# Editing a minibinder against the ferric uptake regulation protein

The ferric uptake regulation protein, Fur, is a bacterial transcription factor that controls genes for iron uptake.

Target sequence: MKVIQNISAELLKADIKPSWQRIKIYEFILNNNIHPTVDTVYKKLVKEIPTLSKTTVYNTLKLFEEHHLIKNVNIEENEIRYDAQNHIHGHFKCTQCGKIFDFDYNYNDLKYSGLDGFILNQTDVITKGICKSCKEKNKFE

Starting design, a 65-residue minibinder: SMEEERRYYLSLARELLAEVSNEDLKDYIEEIMEILRNTDNPEIFAQAKRYLLALIEFHEREQRQ

Co-folded model of the target and the binder:
Amino acid sequence: MKVIQNISAELLKADIKPSWQRIKIYEFILNNNIHPTVDTVYKKLVKEIPTLSKTTVYNTLKLFEEHHLIKNVNIEENEIRYDAQNHIHGHFKCTQCGKIFDFDYNYNDLKYSGLDGFILNQTDVITKGICKSCKEKNKFE
Amino acid sequence: SMEEERRYYLSLARELLAEVSNEDLKDYIEEIMEILRNTDNPEIFAQAKRYLLALIEFHEREQRQ
Repeated sequence: MKVIQNISAELLKADIKPSWQRIKIYEFILNNNIHPTVDTVYKKLVKEIPTLSKTTVYNTLKLFEEHHLIKNVNIEENEIRYDAQNHIHGHFKCTQCGKIFDFDYNYNDLKYSGLDGFILNQTDVITKGICKSCKEKNKFE
Repeated sequence: SMEEERRYYLSLARELLAEVSNEDLKDYIEEIMEILRNTDNPEIFAQAKRYLLALIEFHEREQRQ
């Protein structure tokens, strides 16, 4: 269960002017660990904000990303998924149900071949396969 | 009733607006007030109420620092 924080204070720390729409969009991402797309956010929130447009959602998520409140998960080819978590972690995509799962890893334990003398500024760990739930469903086919 | 709560929470918002100096927060509080004033949707009203109370709590914590 997540405790409601003062989201306006978080936006101000990131140099983002608070507004009703921005607060609701950020709150949705914080409270739902589903790695939403623009479309997912829009479809959920337009019911509560009838004047909301997909363009507004897109621009708001871009603003949040530019100000480091959220990150692009970098796991989809055709659409962007976002994550508001602030610690280093990996992402797993189930190729059967399409769900994205978070997992912890220690990036200091990663070993590289062929990068001697390189400076590494970013490392993303992405895995794809069959999640536990889908694996159980496959037993009954 | 929602009309009684509307008057009460608008009164709280006016008090908060008078105490806050940040212009962006003032604009946000005024936006919340407009929503409280005009909505007939109980869910939207409840959300505006929760956001206002969170701002009041944040402001009170800042005053103690």

The site lay near the target's N-terminus. It combined helical residues (Ser8, Ala9, Leu12, Trp20, Ile23, Lys24, Glu27 and Glu48) with loop residues (Ile4, Gln5, Asn6, Lys17, Pro18 and Ser19), and the binder faced it with its second and third helices.

Every structure and outcome here was computed by modelling the complex, and none was measured in the lab. A script chose the edits and applied them to the reference, meaning the best design so far.

## 1. N22I+A48I

N22I+A48I sharply reduced predicted binding, and the starting design remained the reference. The binder's Asn22, in a loop, had only grazed the target's Leu12, while Ala48 on helix 3 had rested against the target's Trp20. The edited binder could not be placed with confidence. A branched isoleucine may need more room than the tryptophan leaves, though the loop edit could also have been responsible.

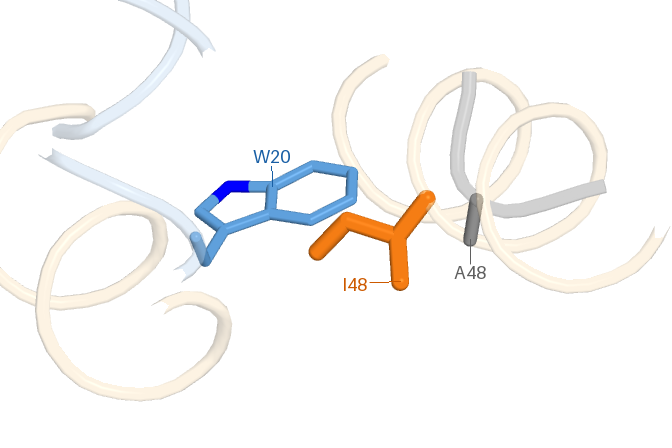
A48I beside the target's Trp20, overlaid on the earlier design's pose, with the old side chain in gray, the new one in orange and target residues in blue. Only one of the repeated predictions is pictured each time, with dashes for its possible hydrogen bonds; only those that persist from model to model count as bonds in the text.

## 2. Y28F+Q47D

With Y28F+Q47D, predicted binding improved greatly, and this design became the reference. On helix 2, Phe28 kept the tyrosine's contacts with the target's Ser8, Pro18, Ser19 and Ile23 while shedding a hydroxyl, which may suit that partly nonpolar patch.

On helix 3, Gln47 had hydrogen-bonded to the target's Lys24 and Glu48. Asp47 formed a salt bridge with that lysine and stayed against Trp20, although its charge now sat near the like-charged Glu48. The binder's Ala54 also gained contact with the target's Asn6. A short acid facing a lysine is a plausible benefit, but the two edits were not tested apart.

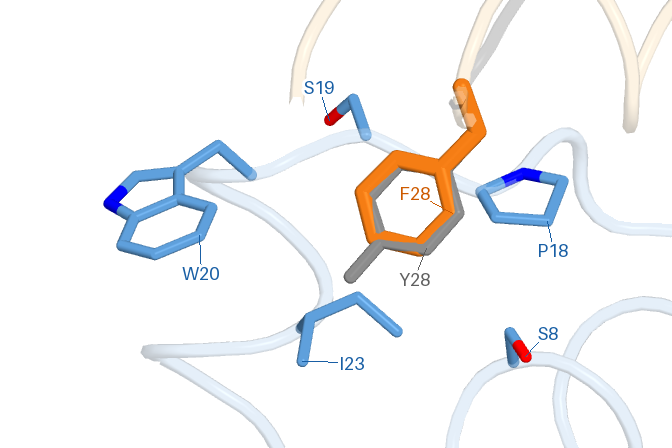
Y28F with the target's Ser8, Pro18, Ser19, Trp20 and Ile23.

## 3. I32L+A46G

I32L+A46G left predicted binding essentially unchanged, so neither edit was kept. On helix 2, Leu32 reached the target's Trp20, which Ile32 had not steadily touched. Position 46 on helix 3 stayed clear of the target as either alanine or glycine. Glycine tends to destabilize helices, so a small gain and a small cost might have cancelled.

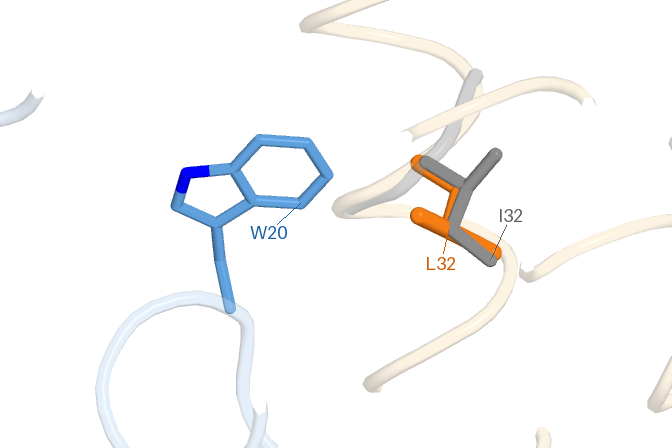
I32L next to the target's Trp20.

## 4. F28M+D47E

Predicted binding was heavily reduced by F28M+D47E, and the reference stood. No reliable placement emerged to show new contacts. Methionine replaced the binder's flat ring against the target's Pro18 and Ile23 with a flexible chain. Glutamate kept the charge at binder position 47 but lengthened the side chain by one carbon, perhaps fitting less well between the target's Lys24 and Glu48. Either change could explain the loss.

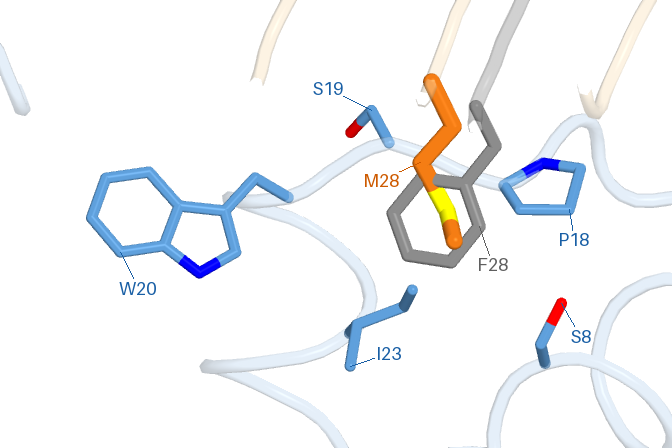
F28M among the target's Ser8, Pro18, Ser19, Trp20 and Ile23.

## 5. D47F+Y51L

The D47F+Y51L design showed much reduced predicted binding and was set aside. Its position on the target was uncertain. Phenylalanine could not replace Asp47's salt bridge to the target's Lys24. The binder's Tyr51, on helix 3, had lain across the target's Trp20, Ile23, Lys24 and Glu27, hydrogen-bonding to the last, and leucine offers neither that broad ring nor a hydroxyl. Both losses may have mattered.

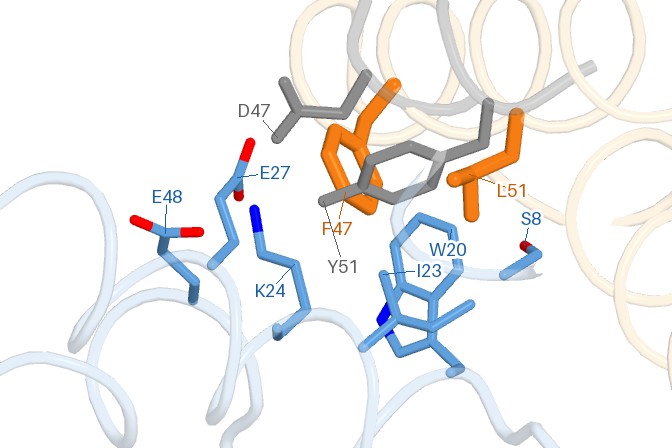
D47F and Y51L with the target's Ser8, Trp20, Ile23, Lys24, Glu27 and Glu48.

## 6. D40E+F45L+L55I

D40E+F45L+L55I improved predicted binding, and all three edits were carried forward. The contacts do not explain why. Binder positions 40, in a loop, and 45, on helix 3, had no lasting contact with the target before or after. Further along helix 3, Ile55 only brushed the target's Asn6 and Ser8, as the leucine had.

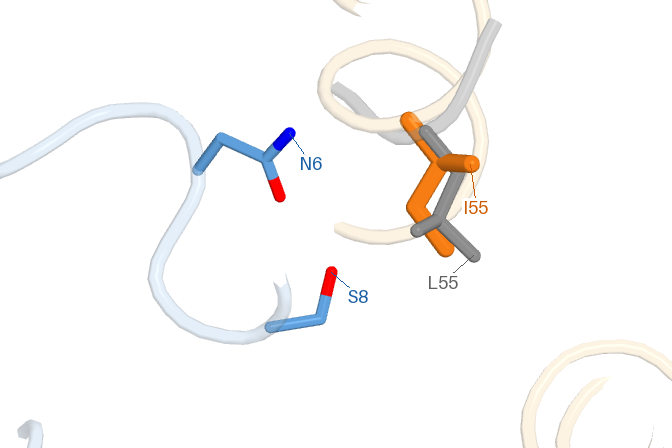
L55I near the target's Asn6 and Ser8.

## 7. E4D+I32L

After E4D+I32L, predicted binding was about the same, and the reference did not change. Binder position 4, on helix 1, made no regular contact with the target as either acid. Leu32 again met the target's Trp20. Having now appeared alongside two different edits without a gain, this extra hydrophobic contact seemed to add little.

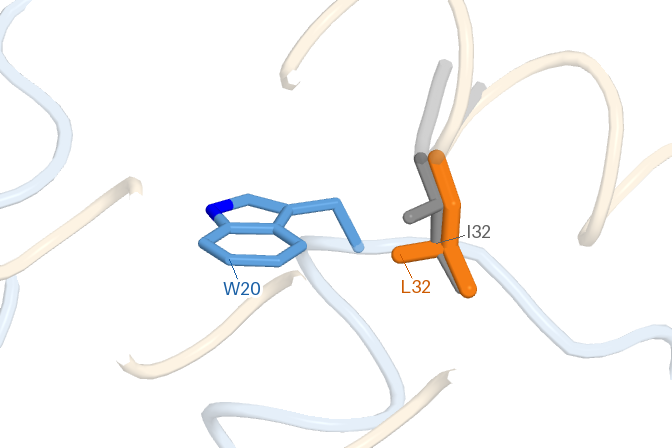
I32L and the target's Trp20.

## 8. E31S+R50K

E31S+R50K reduced predicted binding by a wide margin and was dropped. On helix 2, Glu31 had lain against the target's Ser19 and Trp20 and hydrogen-bonded to the Trp20 backbone. The much shorter serine lost all of this. On helix 3, Lys50 preserved the salt bridge that Arg50 made with the target's Glu27.

The contacts therefore point to E31S as the likelier cause, although it was not tested alone. A carboxylate is a good acceptor for an exposed backbone NH, provided its side chain is long enough to reach.

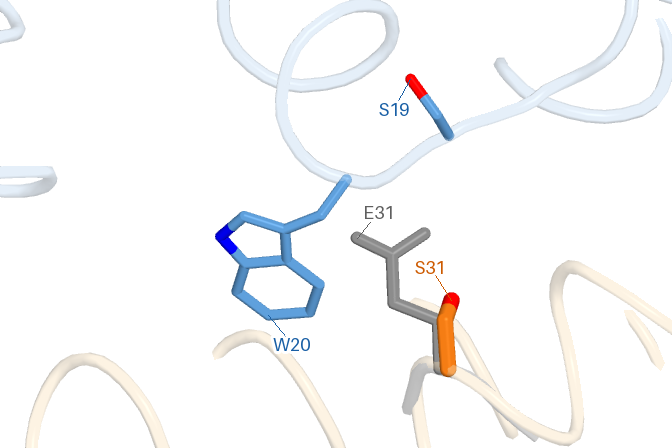
E31S beside the target's Ser19 and Trp20.

## 9. Y51F+F58V

Predicted binding held roughly steady with Y51F+F58V, and the reference stayed in place. The binder's Phe51 still covered the target's Trp20, Ile23 and Lys24 but lost the contact and hydrogen bond with Glu27. Late in helix 3, Val58 kept contact with the target's Asn6 and gave up Ala9. The binder's Arg50 also came near the target's like-charged Lys24. That these changes were tolerated suggests the ring at position 51 mattered more than its hydroxyl.

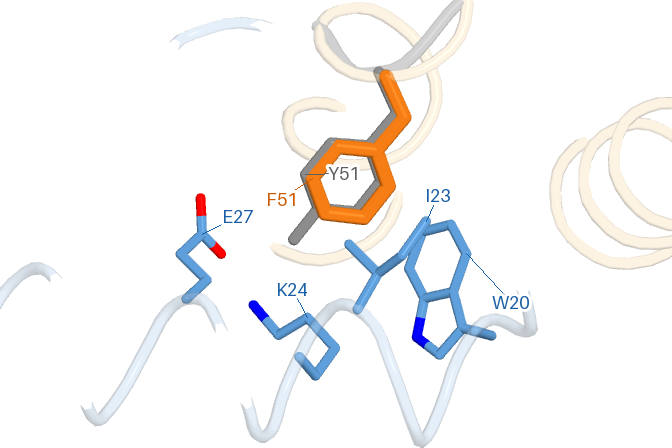
Y51F with the target's Trp20, Ile23, Lys24 and Glu27.

## 10. L25W+F58Q

L25W+F58Q gave reduced predicted binding and was not adopted. On helix 2, Leu25 had touched the target's Leu12, and the larger tryptophan extended to Ser8 and Ala9 as well. The binder's Asp24 also picked up Leu12. Meanwhile, Gln58 lost the target's Ala9 and only skimmed Asn6. The tryptophan may have crowded the site, or the flexible glutamine may have left the end of helix 3 poorly supported.

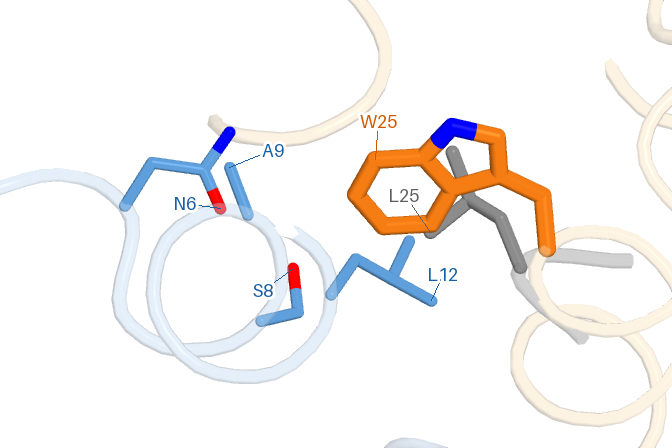
L25W with the target's Asn6, Ser8, Ala9 and Leu12.

## 11. N22A+D47E

For N22A+D47E, predicted binding was strongly reduced, so the reference was retained. The modelled complex was too uncertain to read. The binder's Asn22 had made only glancing contact with the target's Leu12, whereas Asp47 had held the salt bridge to Lys24. D47E was shared with design 4, which raises suspicion about the longer acid. However, both designs that replaced Asn22 had also lost heavily, so a role in shaping the loop could not be excluded.

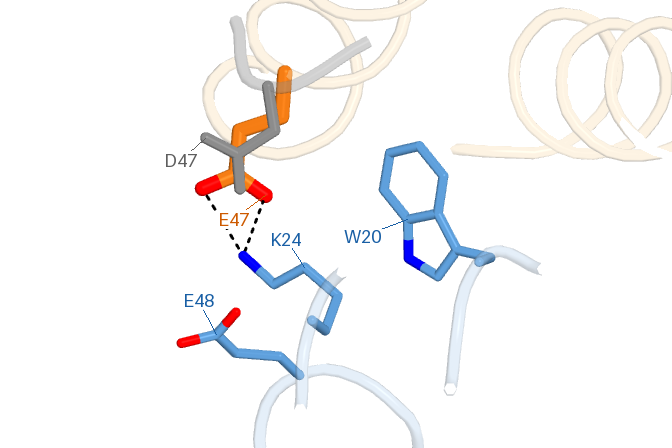
D47E among the target's Trp20, Lys24 and Glu48.

## 12. F28I+A54S

The pair F28I+A54S reduced predicted binding and was discarded. The binder's Ile28 kept the target's Pro18, Ser19 and Ile23 but no longer reached Ser8. On helix 3, Ser54 stayed against the target's Asn6 and added a hydrogen bond involving the backbone. The binder's Ile32 and Ile55 gained contact with the target's Trp20 and Ser8, respectively. These additions brought no net benefit, perhaps because isoleucine filled the space at position 28 less well than a ring.

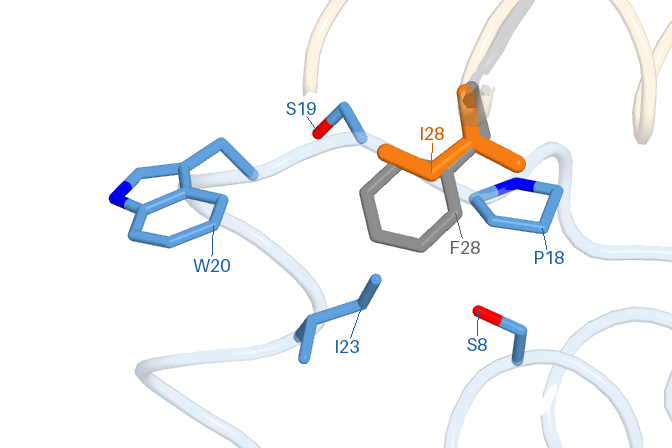
F28I with the target's Ser8, Pro18, Ser19, Trp20 and Ile23.

## 13. L36M+F58H

Predicted binding improved with L36M+F58H, making this design the reference. Binder position 36, on helix 2, had no consistent target contact as either residue. His58 touched the target's Asn6 and Ala9 just as phenylalanine had, and the binder's Arg50 moved near the target's Lys24. Histidine keeps a flat ring while adding polarity, which might suit the neighboring asparagine. Still, the contacts show no clear cause, and neither edit can take the credit alone.

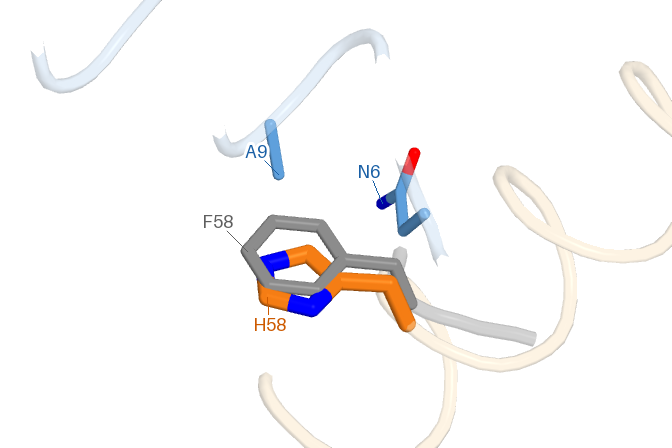
F58H beside the target's Asn6 and Ala9.

## 14. R50L+Y51I+A54H

R50L+Y51I+A54H, all on helix 3, greatly reduced predicted binding and was not carried forward. The binder shifted on the target. Leu50 lost the salt bridge to the target's Glu27 and met Ile4. Ile51 touched the target's Ile4, Trp20 and Ile23 but let go of Lys24 and Glu27. His54 contacted the target's Gln5 and Asn6, hydrogen-bonding to the latter.

Elsewhere, the binder's Ile44 reached the target's Trp20, and Asp47 met Ile4 while nearing the like-charged Glu27. The binder's Leu25 and His58 lost their contacts with the target's Leu12, Asn6 and Ala9. The new contacts near the target's N-terminus apparently did not make up for the disrupted arrangement.

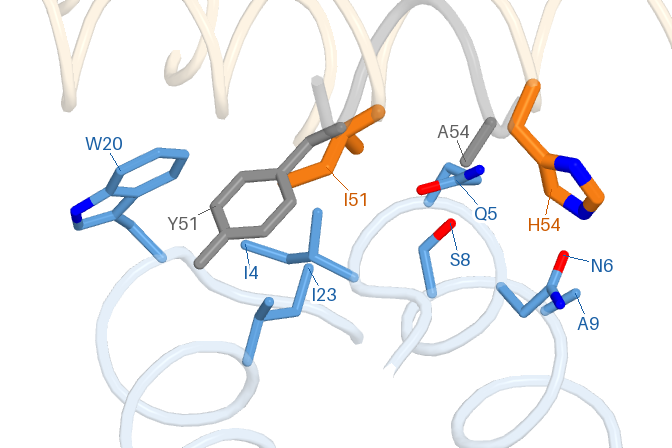
Y51I and A54H with the target's Ile4, Gln5, Asn6, Ser8, Ala9, Trp20 and Ile23.

## 15. E31Q+A48E

With E31Q+A48E, predicted binding was severely reduced, and the reference held. The binder had no dependable position on the target. Gln31 kept the length of glutamate but lost its charge, which could weaken the hydrogen bond to the target's Trp20 backbone. At binder position 48, a long, charged side chain replaced the small alanine against that same tryptophan. Either could have unsettled the fit.

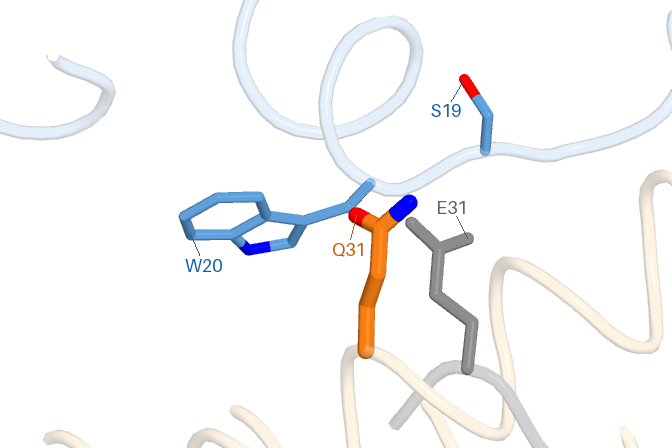
E31Q next to the target's Ser19 and Trp20.

## 16. F28M+D47E

Applied to the newer reference, F28M+D47E again left predicted binding much reduced and was dropped. As in design 4, the complex could not be modelled with confidence. The edits accepted since then evidently did not compensate for changing both the binder's ring over the target's Pro18 and Ile23 and its short acid beside Lys24.

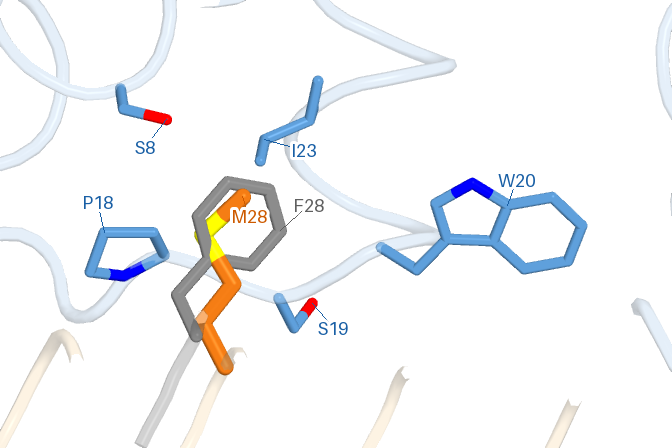
F28M with the target's Ser8, Pro18, Ser19, Trp20 and Ile23.

## 17. I32T+Y51E+A54V

I32T+Y51E+A54V reduced predicted binding drastically and was not kept. No trustworthy arrangement emerged. The binder's Ile32 had only lightly touched the target's Trp20, and valine added bulk where Ala54 had met Asn6. Y51E is the most obvious suspect, since it swapped a ring against the target's Trp20 and Ile23 for a negative charge that could repel Glu27. With three edits together, that remains an inference.

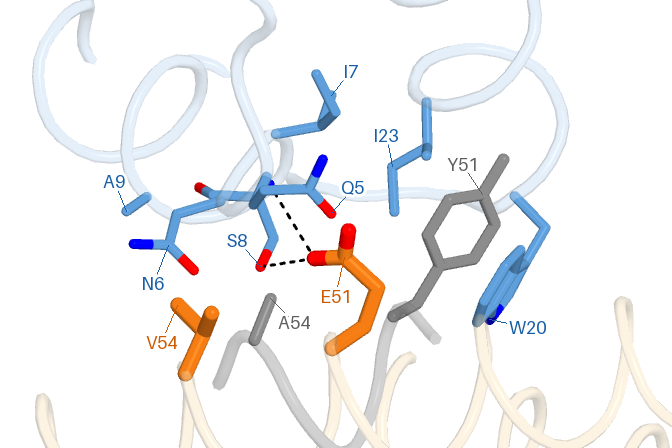
Y51E and A54V with the target's Gln5, Asn6, Ile7, Ser8, Ala9, Trp20 and Ile23.

## The best design

Design 13 was the best overall, carrying Y28F+L36M+D40E+F45L+Q47D+L55I+F58H. Its predicted binding was greatly improved over the start, and its interface was modelled with confidence.

Final sequence: SMEEERRYYLSLARELLAEVSNEDLKDFIEEIMEIMRNTENPEILADAKRYLLAIIEHHEREQRQ

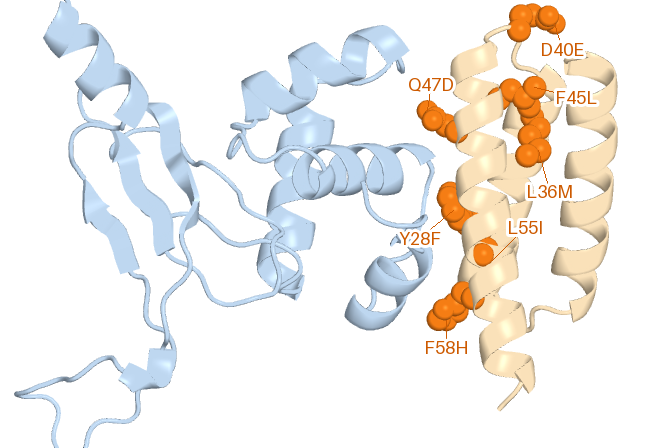
The final complex, with the target in pale blue, the binder in pale orange and side chains that differ from the start as orange spheres.

## What this target wants from a binder

Because edits always came in groups, the preferences at single positions are inferences. The predictions favor a binder that surrounds the target's Trp20 and Ile23, with aromatic rings at binder positions 28 and 51. Phenylalanine suited 28, and either tyrosine or phenylalanine served at 51. Ala48 and the unedited Ile35 also lay against the tryptophan.

Around that core, the predictions favor glutamate at binder position 31 to reach the target's Trp20 backbone, aspartate at 47 to pair with Lys24, and a positive side chain at 50 facing Glu27. At the edges, the best design placed Leu25 against the target's Leu12, Asp24 and Asp27 against Lys17, Ala54 against Asn6, and His58 against Asn6 and Ala9.

The predictions argue against nonaromatic residues at binder positions 28 and 51, replacing Glu31, lengthening Asp47 to glutamate, and enlarging Ala48 or Ala54. Replacing Asn22 also warrants caution. Extra contacts alone were a poor guide, since designs that added them often showed unchanged or reduced predicted binding.